Substitutions in a minibinder against a flowering-plant beta-glucosidase

The binder covered a largely helical surface of a beta-glucosidase from Mesangiospermae, where aromatic and aliphatic side chains lay alongside several basic ones. All structures and binding outcomes here were computed predictions, and none was measured in an assay.

Target sequence: MTIQLILILNIQEAISDGKGPVNPKGVQYYNNLIDELISNGIQPHVTLHHSDLPQALEDEYGGWVGREIVKDFTAYADVCFKIFGDRVLYWTTMNEPNIFSLGGYDIGILPPQRCSAPFGVNCSRGNSSVEPYIVAHHLLLSHASAARLYKKKYQNIKPLQVRL

Starting binder, 73 residues: GKVIYYGIDDDGEIDYDIVDEDDDPDDDLDPPFSPSNPFYEEFREAFSNPDDIDLLEEVLDDPDVVVDMKPRR

A model of the two together, with the target as the first chain:
Amino acid sequence: MTIQLILILNIQEAISDGKGPVNPKGVQYYNNLIDELISNGIQPHVTLHHSDLPQALEDEYGGWVGREIVKDFTAYADVCFKIFGDRVLYWTTMNEPNIFSLGGYDIGILPPQRCSAPFGVNCSRGNSSVEPYIVAHHLLLSHASAARLYKKKYQNIKPLQVRL
Amino acid sequence: GKVIYYGIDDDGEIDYDIVDEDDDPDDDLDPPFSPSNPFYEEFREAFSNPDDIDLLEEVLDDPDVVVDMKPRR
């Protein structure tokens, strides 16, 4: 029986401001954690993203509402695959995309808390008739783009199962 | 060409379908894909990008790539 633990990365800890240079302190932290898990016989399963998008990307193009996220997420995934892929056999691109799309952009109970009446209340901005579908589209594209990158660049060297 | 339709089912789950643009859309469409939606043309253009469709079709058939956002089929 292989003991497994899901490790959820934070984009800002790996790449400064979500698209800047590699963050060496964040990378060191994750390297130490992954190495400690492996030394104790625990297989890390890594999730690249869980609703925690850097504010700089929200400010620049609206985060997941902006199409630019597909390229920036793919670049972030590339950094993670390169640095941690020698030790990580299983990757998940993002956690619970349906819940994130609806909670963040339809009902407005999750960050970034965007919604519109009558579907959500107390949101300062957003459009519940539109944004959940645009976000779902960008999540699916980002997943597929990261998976294609892995297949092209990394899969022939390492086992992989990429999950959205 | 092709177009991606996204839907929210009765359980609140988002699903998707990639269909030929010329196929008969017999099913009721969710709000962004209804012709009566004021944003209809914007969504049709956004969800019919051929490079996006090529990417999704290439990747989503790979058994090593798992998608929890289920197809509408």

The target helix spanning Y133 to K151 met the binder's two strands, two helices and several loops. Below, substituted residues belong to the binder, and their contact partners to the target.

Trial 1. A46D+N49Q+L56N+V59L altered A46, whose backbone hydrogen-bonded to H137; N49, which grazed R67; and helix 2 residues L56 and V59, which covered L140/L141 and A144/R148. The mutant's predicted binding was greatly diminished. No reliable complex emerged, possibly because asparagine suited the target's leucine pair poorly.

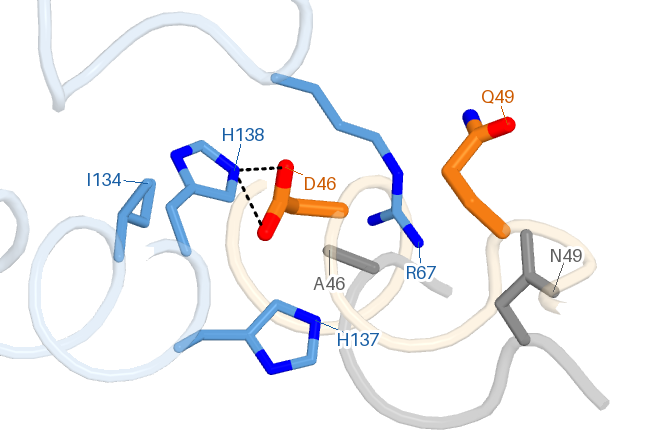
A46D+N49Q near target R67 and H137, with old side chains gray, new ones orange and target residues blue. Dashes in these pictures mark polar contacts in a single prediction; some don't hold up in repeat predictions, and the text doesn't count them.

Trial 2. N49A+D52V+E58G+V59F changed N49 and V59 along with two helix 2 acids, D52 and E58, salt-bridged to R67 and R148 respectively. Relative to the starting design, it was predicted to bind far worse. Its placement was uncertain; lost charge pairing or crowding by phenylalanine may have been responsible.

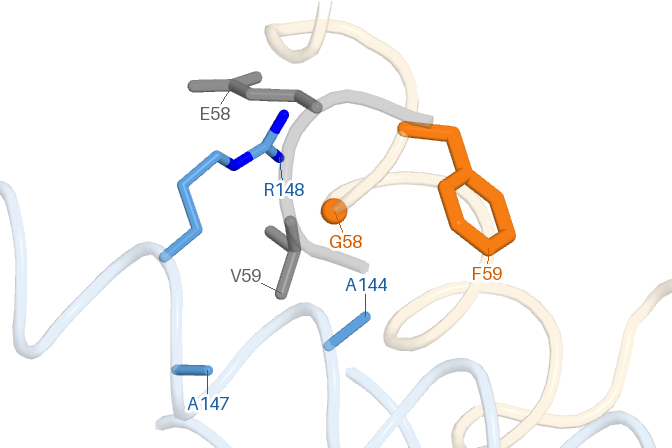
V59F+E58G laid onto the earlier pose, beside target A144, A147 and R148.

Trial 3. E13S+D15S+D17G+N49D replaced three strand 2 acids, of which only E13 held the target, through a hydrogen bond to N98, and the loop residue near R67. This binder was a predicted hit comparable to the start, which was retained. S13 only brushed N98 and D49 only brushed R67, suggesting that these positions contributed little.

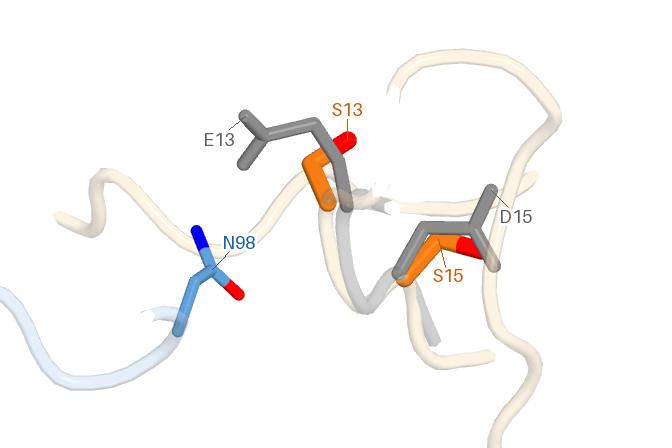
E13S+D15S, shown with target N98.

Trial 4. V59A+V66P+M69F+P71I affected V59 on A144/R148 and three tail residues: V66, backbone-paired with V162/L164; M69, against P97/A136; and P71, without a partner. The variant was expected to roughly equal the start and was not kept. In a shifted pose, F69 reached M94, P97, L139, L140 and H143, perhaps offsetting the tail's lost pairing with V162/L164.

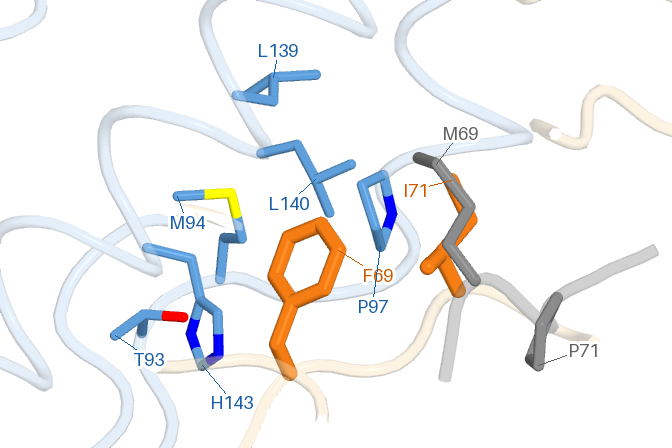
M69F+P71I near target M94, P97 and L140, with the old binder laid onto the new pose.

Trial 5. I14Y+D30F+V65Q+M69I replaced I14 on L102/A136, D30 at the edge of Y133, V65 on H143/A147 and M69 on P97/A136. With these substitutions, recognition was predicted to deteriorate. Y14 and Q65 hydrogen-bonded to N98 and H143, but I69 lost contact and the tail's backbone pairing loosened. The new polar contacts apparently did not repay those losses.

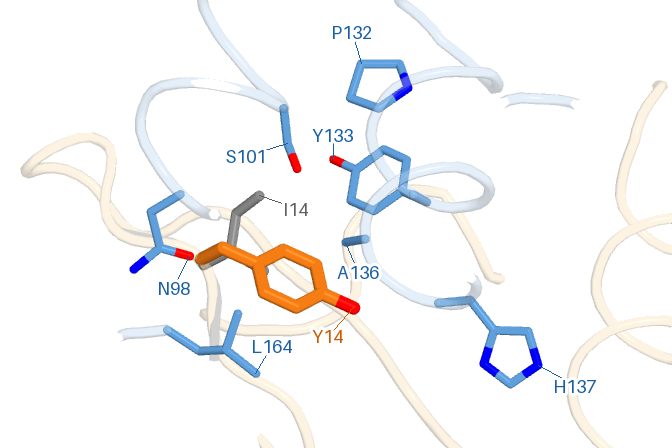
I14Y among target N98, Y133 and A136.

Trial 6. Y6R+D30E+D52G+E58L changed D30, both salt-bridging acids of helix 2, and strand 1 residue Y6, which lay across A136, H137 and L140 and hydrogen-bonded to H137. Modelled binding was sharply diminished. No dependable pose remained, plausibly because aromatic packing and charge pairing were removed together.

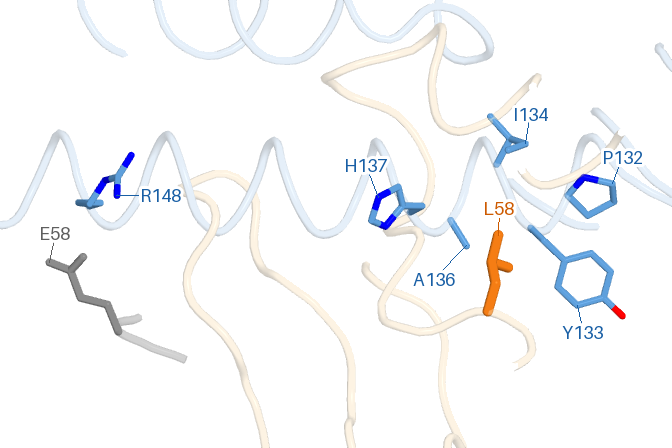
E58L laid onto the earlier pose, with target H137 and R148.

Trial 7. P32T+A46I+D68P+M69F replaced P32 on Y133, A46 at H137, M69 on P97/A136, and D68, which paired with R163 and the L164 backbone. Relative to the start, it was predicted to bind better and became the best design so far, carrying all four substitutions forward. T32 still met Y133, now joined by binder P31; I46 met I134; P68 covered P97, L140 and H143; and F69 added N98 and L139. Broader nonpolar packing probably outweighed the lost polar bonds, although no single substitution could be credited.

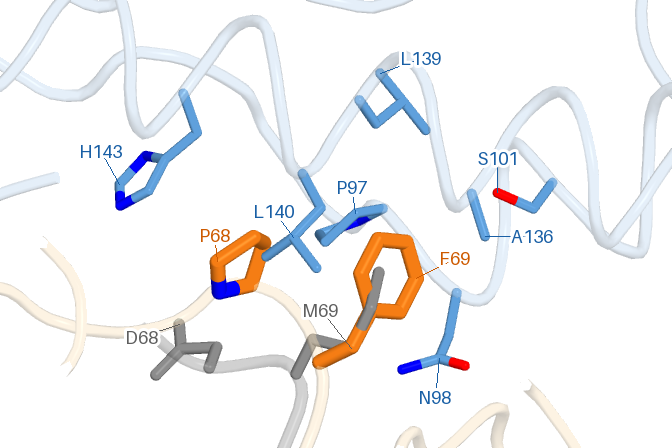
M69F+D68P beside target P97, N98, L139 and H143.

Trial 8. Y16H+I46L+D52Q+V59T altered Y16 on L140, I46 on I134, D52 at R67/L141 and V59 on A144/R148. This binder was a much weaker predicted hit than the best design so far. It could not be placed reliably; neutralizing D52 and putting more polar groups against nonpolar surface may both have hurt.

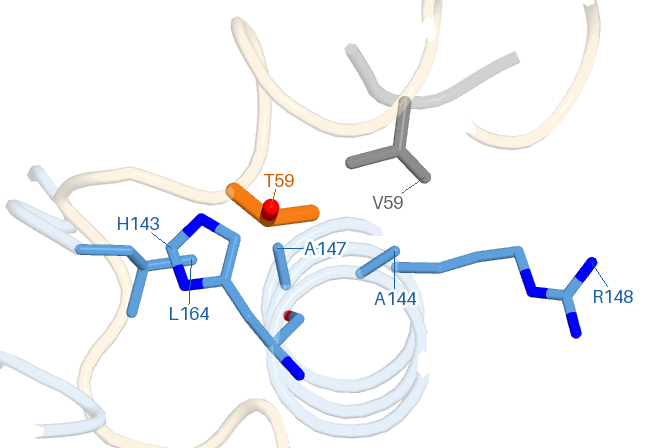
V59T laid onto the earlier pose, near target A144 and R148.

Trial 9. L55G+L56W+E58T+V59I changed the helix 2 face, where L55 touched A144/S145/R148, L56 touched L140/L141, E58 bridged R148/K152 and V59 touched A144/R148. The variant was expected to fall far short of the best design so far. Its pose was unresolved. Glycine likely removed packing and destabilized the helix, while threonine could form no salt bridge.

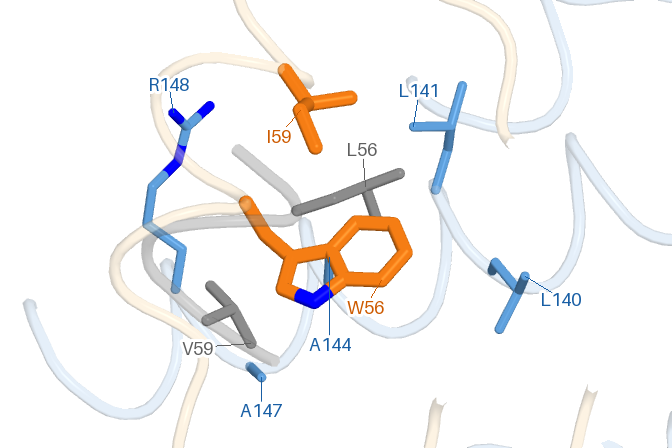
L56W+V59I with target L140, L141 and A144.

Trial 10. P31D+F43D+F47N+D52I replaced P31 on Y133, D52 at R67, and two helix 1 phenylalanines that together covered V130, Y133, I134 and H137. Recognition was predicted to deteriorate severely. The binder adopted a different pose, with N47 hydrogen-bonded to the L89 backbone, presumably because polar side chains could not hold the original hydrophobic patch.

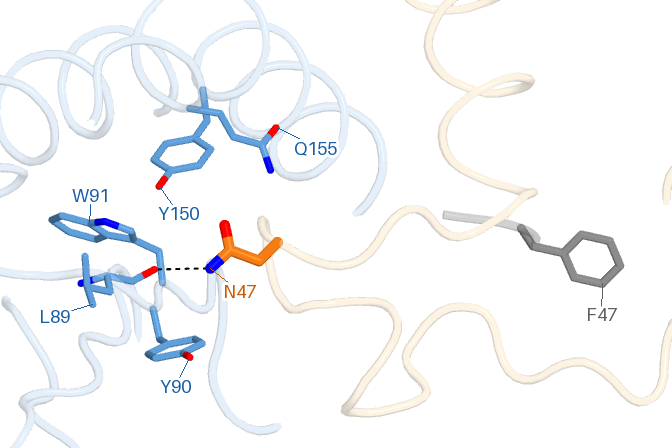
F47N near target L89, Y90 and W91, with the old binder laid onto the new pose.

Trial 11. F39K+L55V+E58Y+F69I changed loop residue F39 on S129/V130, L55 and E58 around R148, and F69 on P97, N98, A136 and L139. Computed binding was greatly diminished. No trustworthy pose resulted; reduced nonpolar coverage and the missing acid were plausible causes.

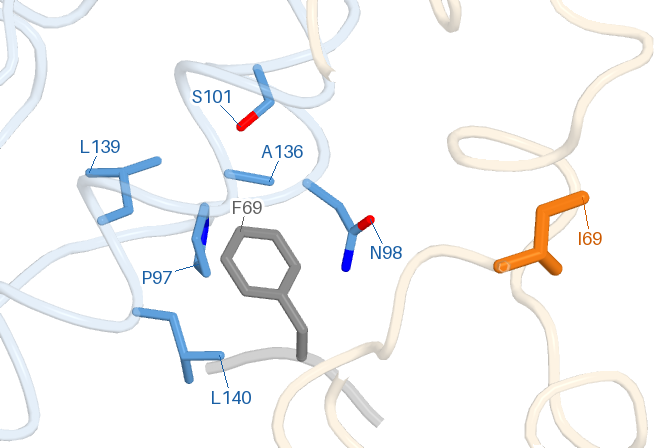
F69I laid onto the earlier pose, near target P97, A136 and L139.

Trial 12. L56V+V59I+L60R+F69I altered L56 on L140/L141, V59 on A144/R148, L60 at the fringe of L140, and F69 around P97. Relative to the best design so far, it was predicted to bind about the same and was not kept. V56 retained L140, I59 added A147, I69 retained P97/A136, and R60 had no lasting partner. Conservative hydrophobic exchanges seemed tolerated, so F69I alone probably did not explain trial 11.

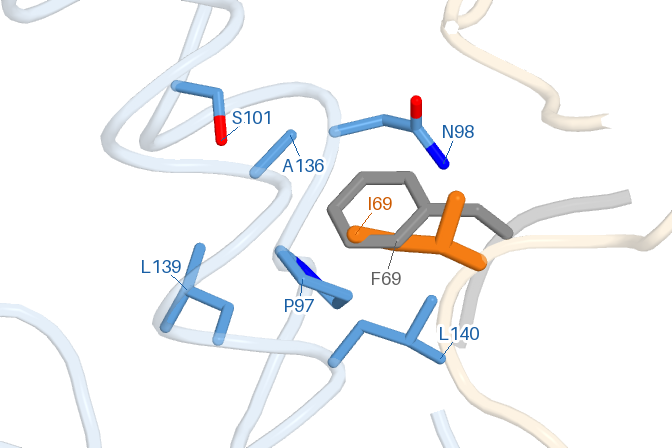
F69I with target P97, N98, A136 and L139.

Trial 13. Y6V+E13D+F43G+I46T replaced Y6 across Y133, A136, H137 and L140, E13 against N98, F43 on V130/I134 and I46 on I134. The result was a far weaker predicted hit. D13 hydrogen-bonded to N98, but V6 kept only A136/H137 packing, and G43 and T46 lost contact. Uncovering I134 and losing the tyrosine's hydrogen bond likely contributed.

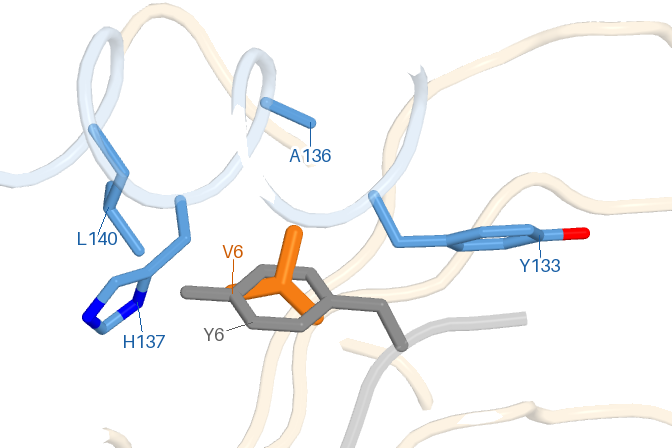
Y6V beside target Y133, A136, H137 and L140.

Trial 14. I8T+E13S+F39V+E58I changed I8 on Y133, E13 on N98, F39 on S129/V130 and E58 at R148/K152. The variant was expected to fall far below the best design so far. No convincing complex formed. Since E13S was tolerated in trial 3, the other three substitutions were likelier causes.

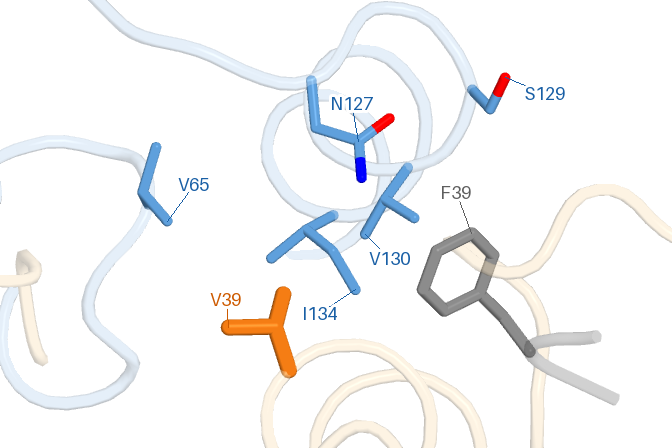
F39V laid onto the earlier pose, near target S129 and V130.

Trial 15. I14S+P31I+T32Q+F43L replaced I14 at N98/L102/A136, two loop residues on Y133, and F43 on V130/I134. Recognition was predicted to deteriorate. The pose shifted: I31 gained partners including F119 and S128, Q32 bonded to Y133 and L43 retained I134, but S14 nearly disengaged and binder Y6 lost target H137. The loop's gains apparently did not compensate for these strand contacts.

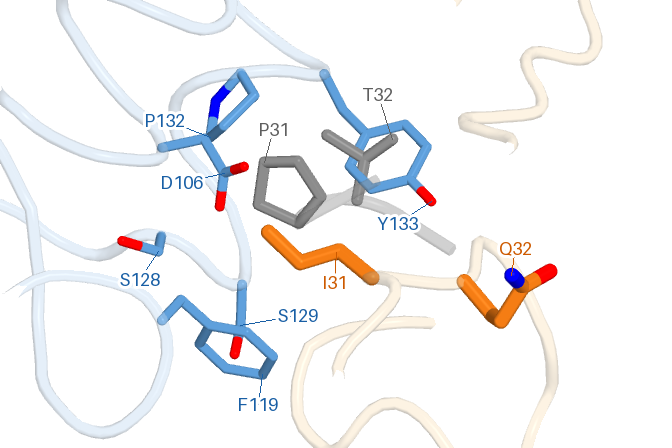
P31I+T32Q near target F119, S128 and Y133, with the old binder laid onto the new pose.

Trial 16. Y6R+I46E+E58D+D62Y altered Y6 around H137, I46 on I134, and acids paired with R148/K152 and K151. Predicted binding was strongly diminished. E46 gained a salt bridge to R67, D58 retained R148 and Y62 lay against R148/K151, but R6 had no stable partner. Losing Y6 was a plausible cause, consistent with trials 6 and 13.

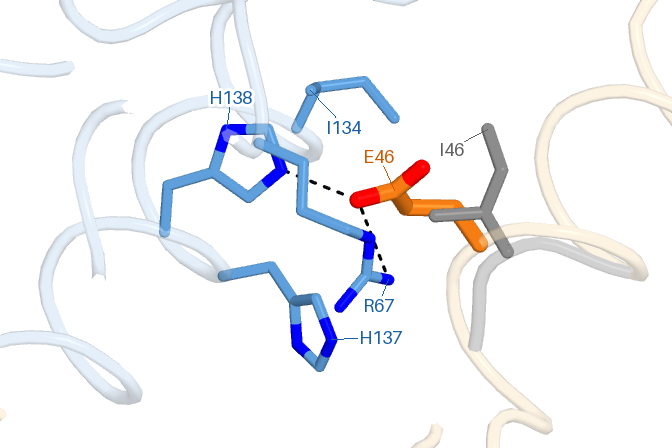
I46E among target R67, I134, H137 and H138.

Trial 17. I4S+Y6E+I8F+P31V changed I4, which skimmed H137, and three residues touching Y133. Relative to the best design so far, it was predicted to bind far worse. Its contacts could not be assigned, but glutamate was probably a poor replacement for the aromatic ring of Y6.

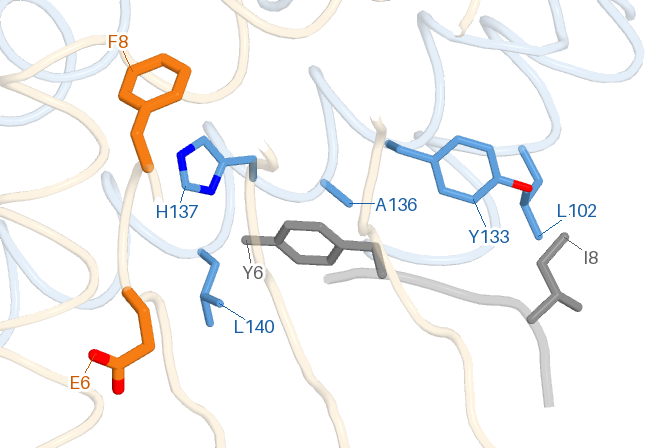
Y6E+I8F laid onto the earlier pose, near target Y133 and H137.

Trial 18. P31V+L55M+V59K+L60V replaced P31 on Y133, L55 and V59 on A144/R148, and L60 near L140. This binder was a much weaker predicted hit. No pose was secure; lysine may have put an unfavorable positive charge beside target R148.

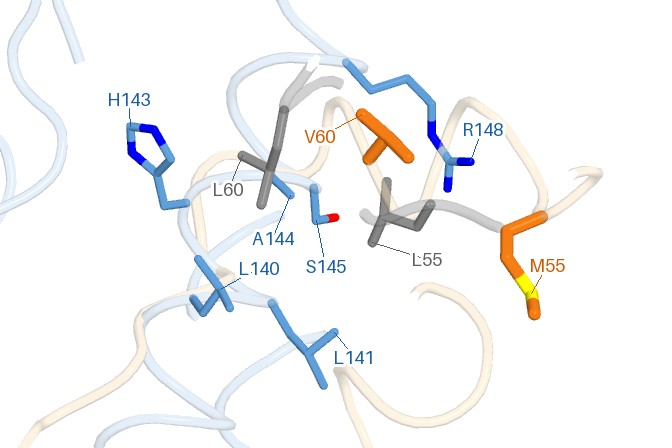
L60V+L55M laid onto the earlier pose, near target L140, A144 and R148.

Trial 19. F33A+V59L+D61A+V66E changed two residues without steady partners, F33 and D61, plus V59 on A144/R148 and V66, which touched L164 and bonded through its backbone to H143. The variant was expected to surpass the best design so far and was kept. L59 met H143/A144, while E66 preserved the backbone bond and gained a salt bridge to R163. That pairing may have replaced the one given up with D68P, although its effect was not isolated.

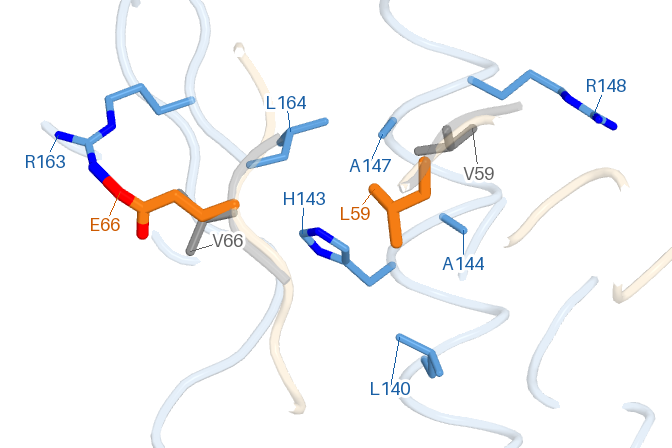
V66E+V59L beside target H143, A144 and R163.

The best design overall combined trials 7 and 19, P32T+F33A+A46I+V59L+D61A+V66E+D68P+M69F, and was predicted to bind far better than the start.

Final sequence: GKVIYYGIDDDGEIDYDIVDEDDDPDDDLDPTASPSNPFYEEFREIFSNPDDIDLLEELLADPDVEVPFKPRR

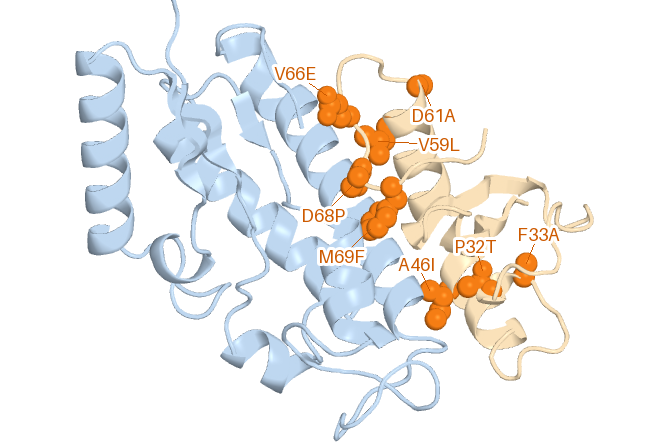
The final complex, with the target pale blue, the binder pale orange and side chains differing from the start as orange spheres.

The predictions favored hydrophobic coverage along the target helix: binder Y6 on target Y133/H137, phenylalanines at 39, 43 and 47 with I46 over target V130/Y133/I134, and aliphatic residues at 55, 56 and 59 around target L140/L141/A144. They also favored binder I14 on target L102/A136 and nonpolar P68 and F69 around target P97, with some latitude at binder positions 56, 59 and 69. Acids at binder 52, 58, 62 and 66 complemented target R67, R148, K151 and R163, respectively. Because substitutions came in groups, individual roles remained inferences, but the predictions argued against replacing Y6, D52 or E58, shrinking the phenylalanines at 39, 43 and 47, or making the hydrophobic face of helix 2 polar.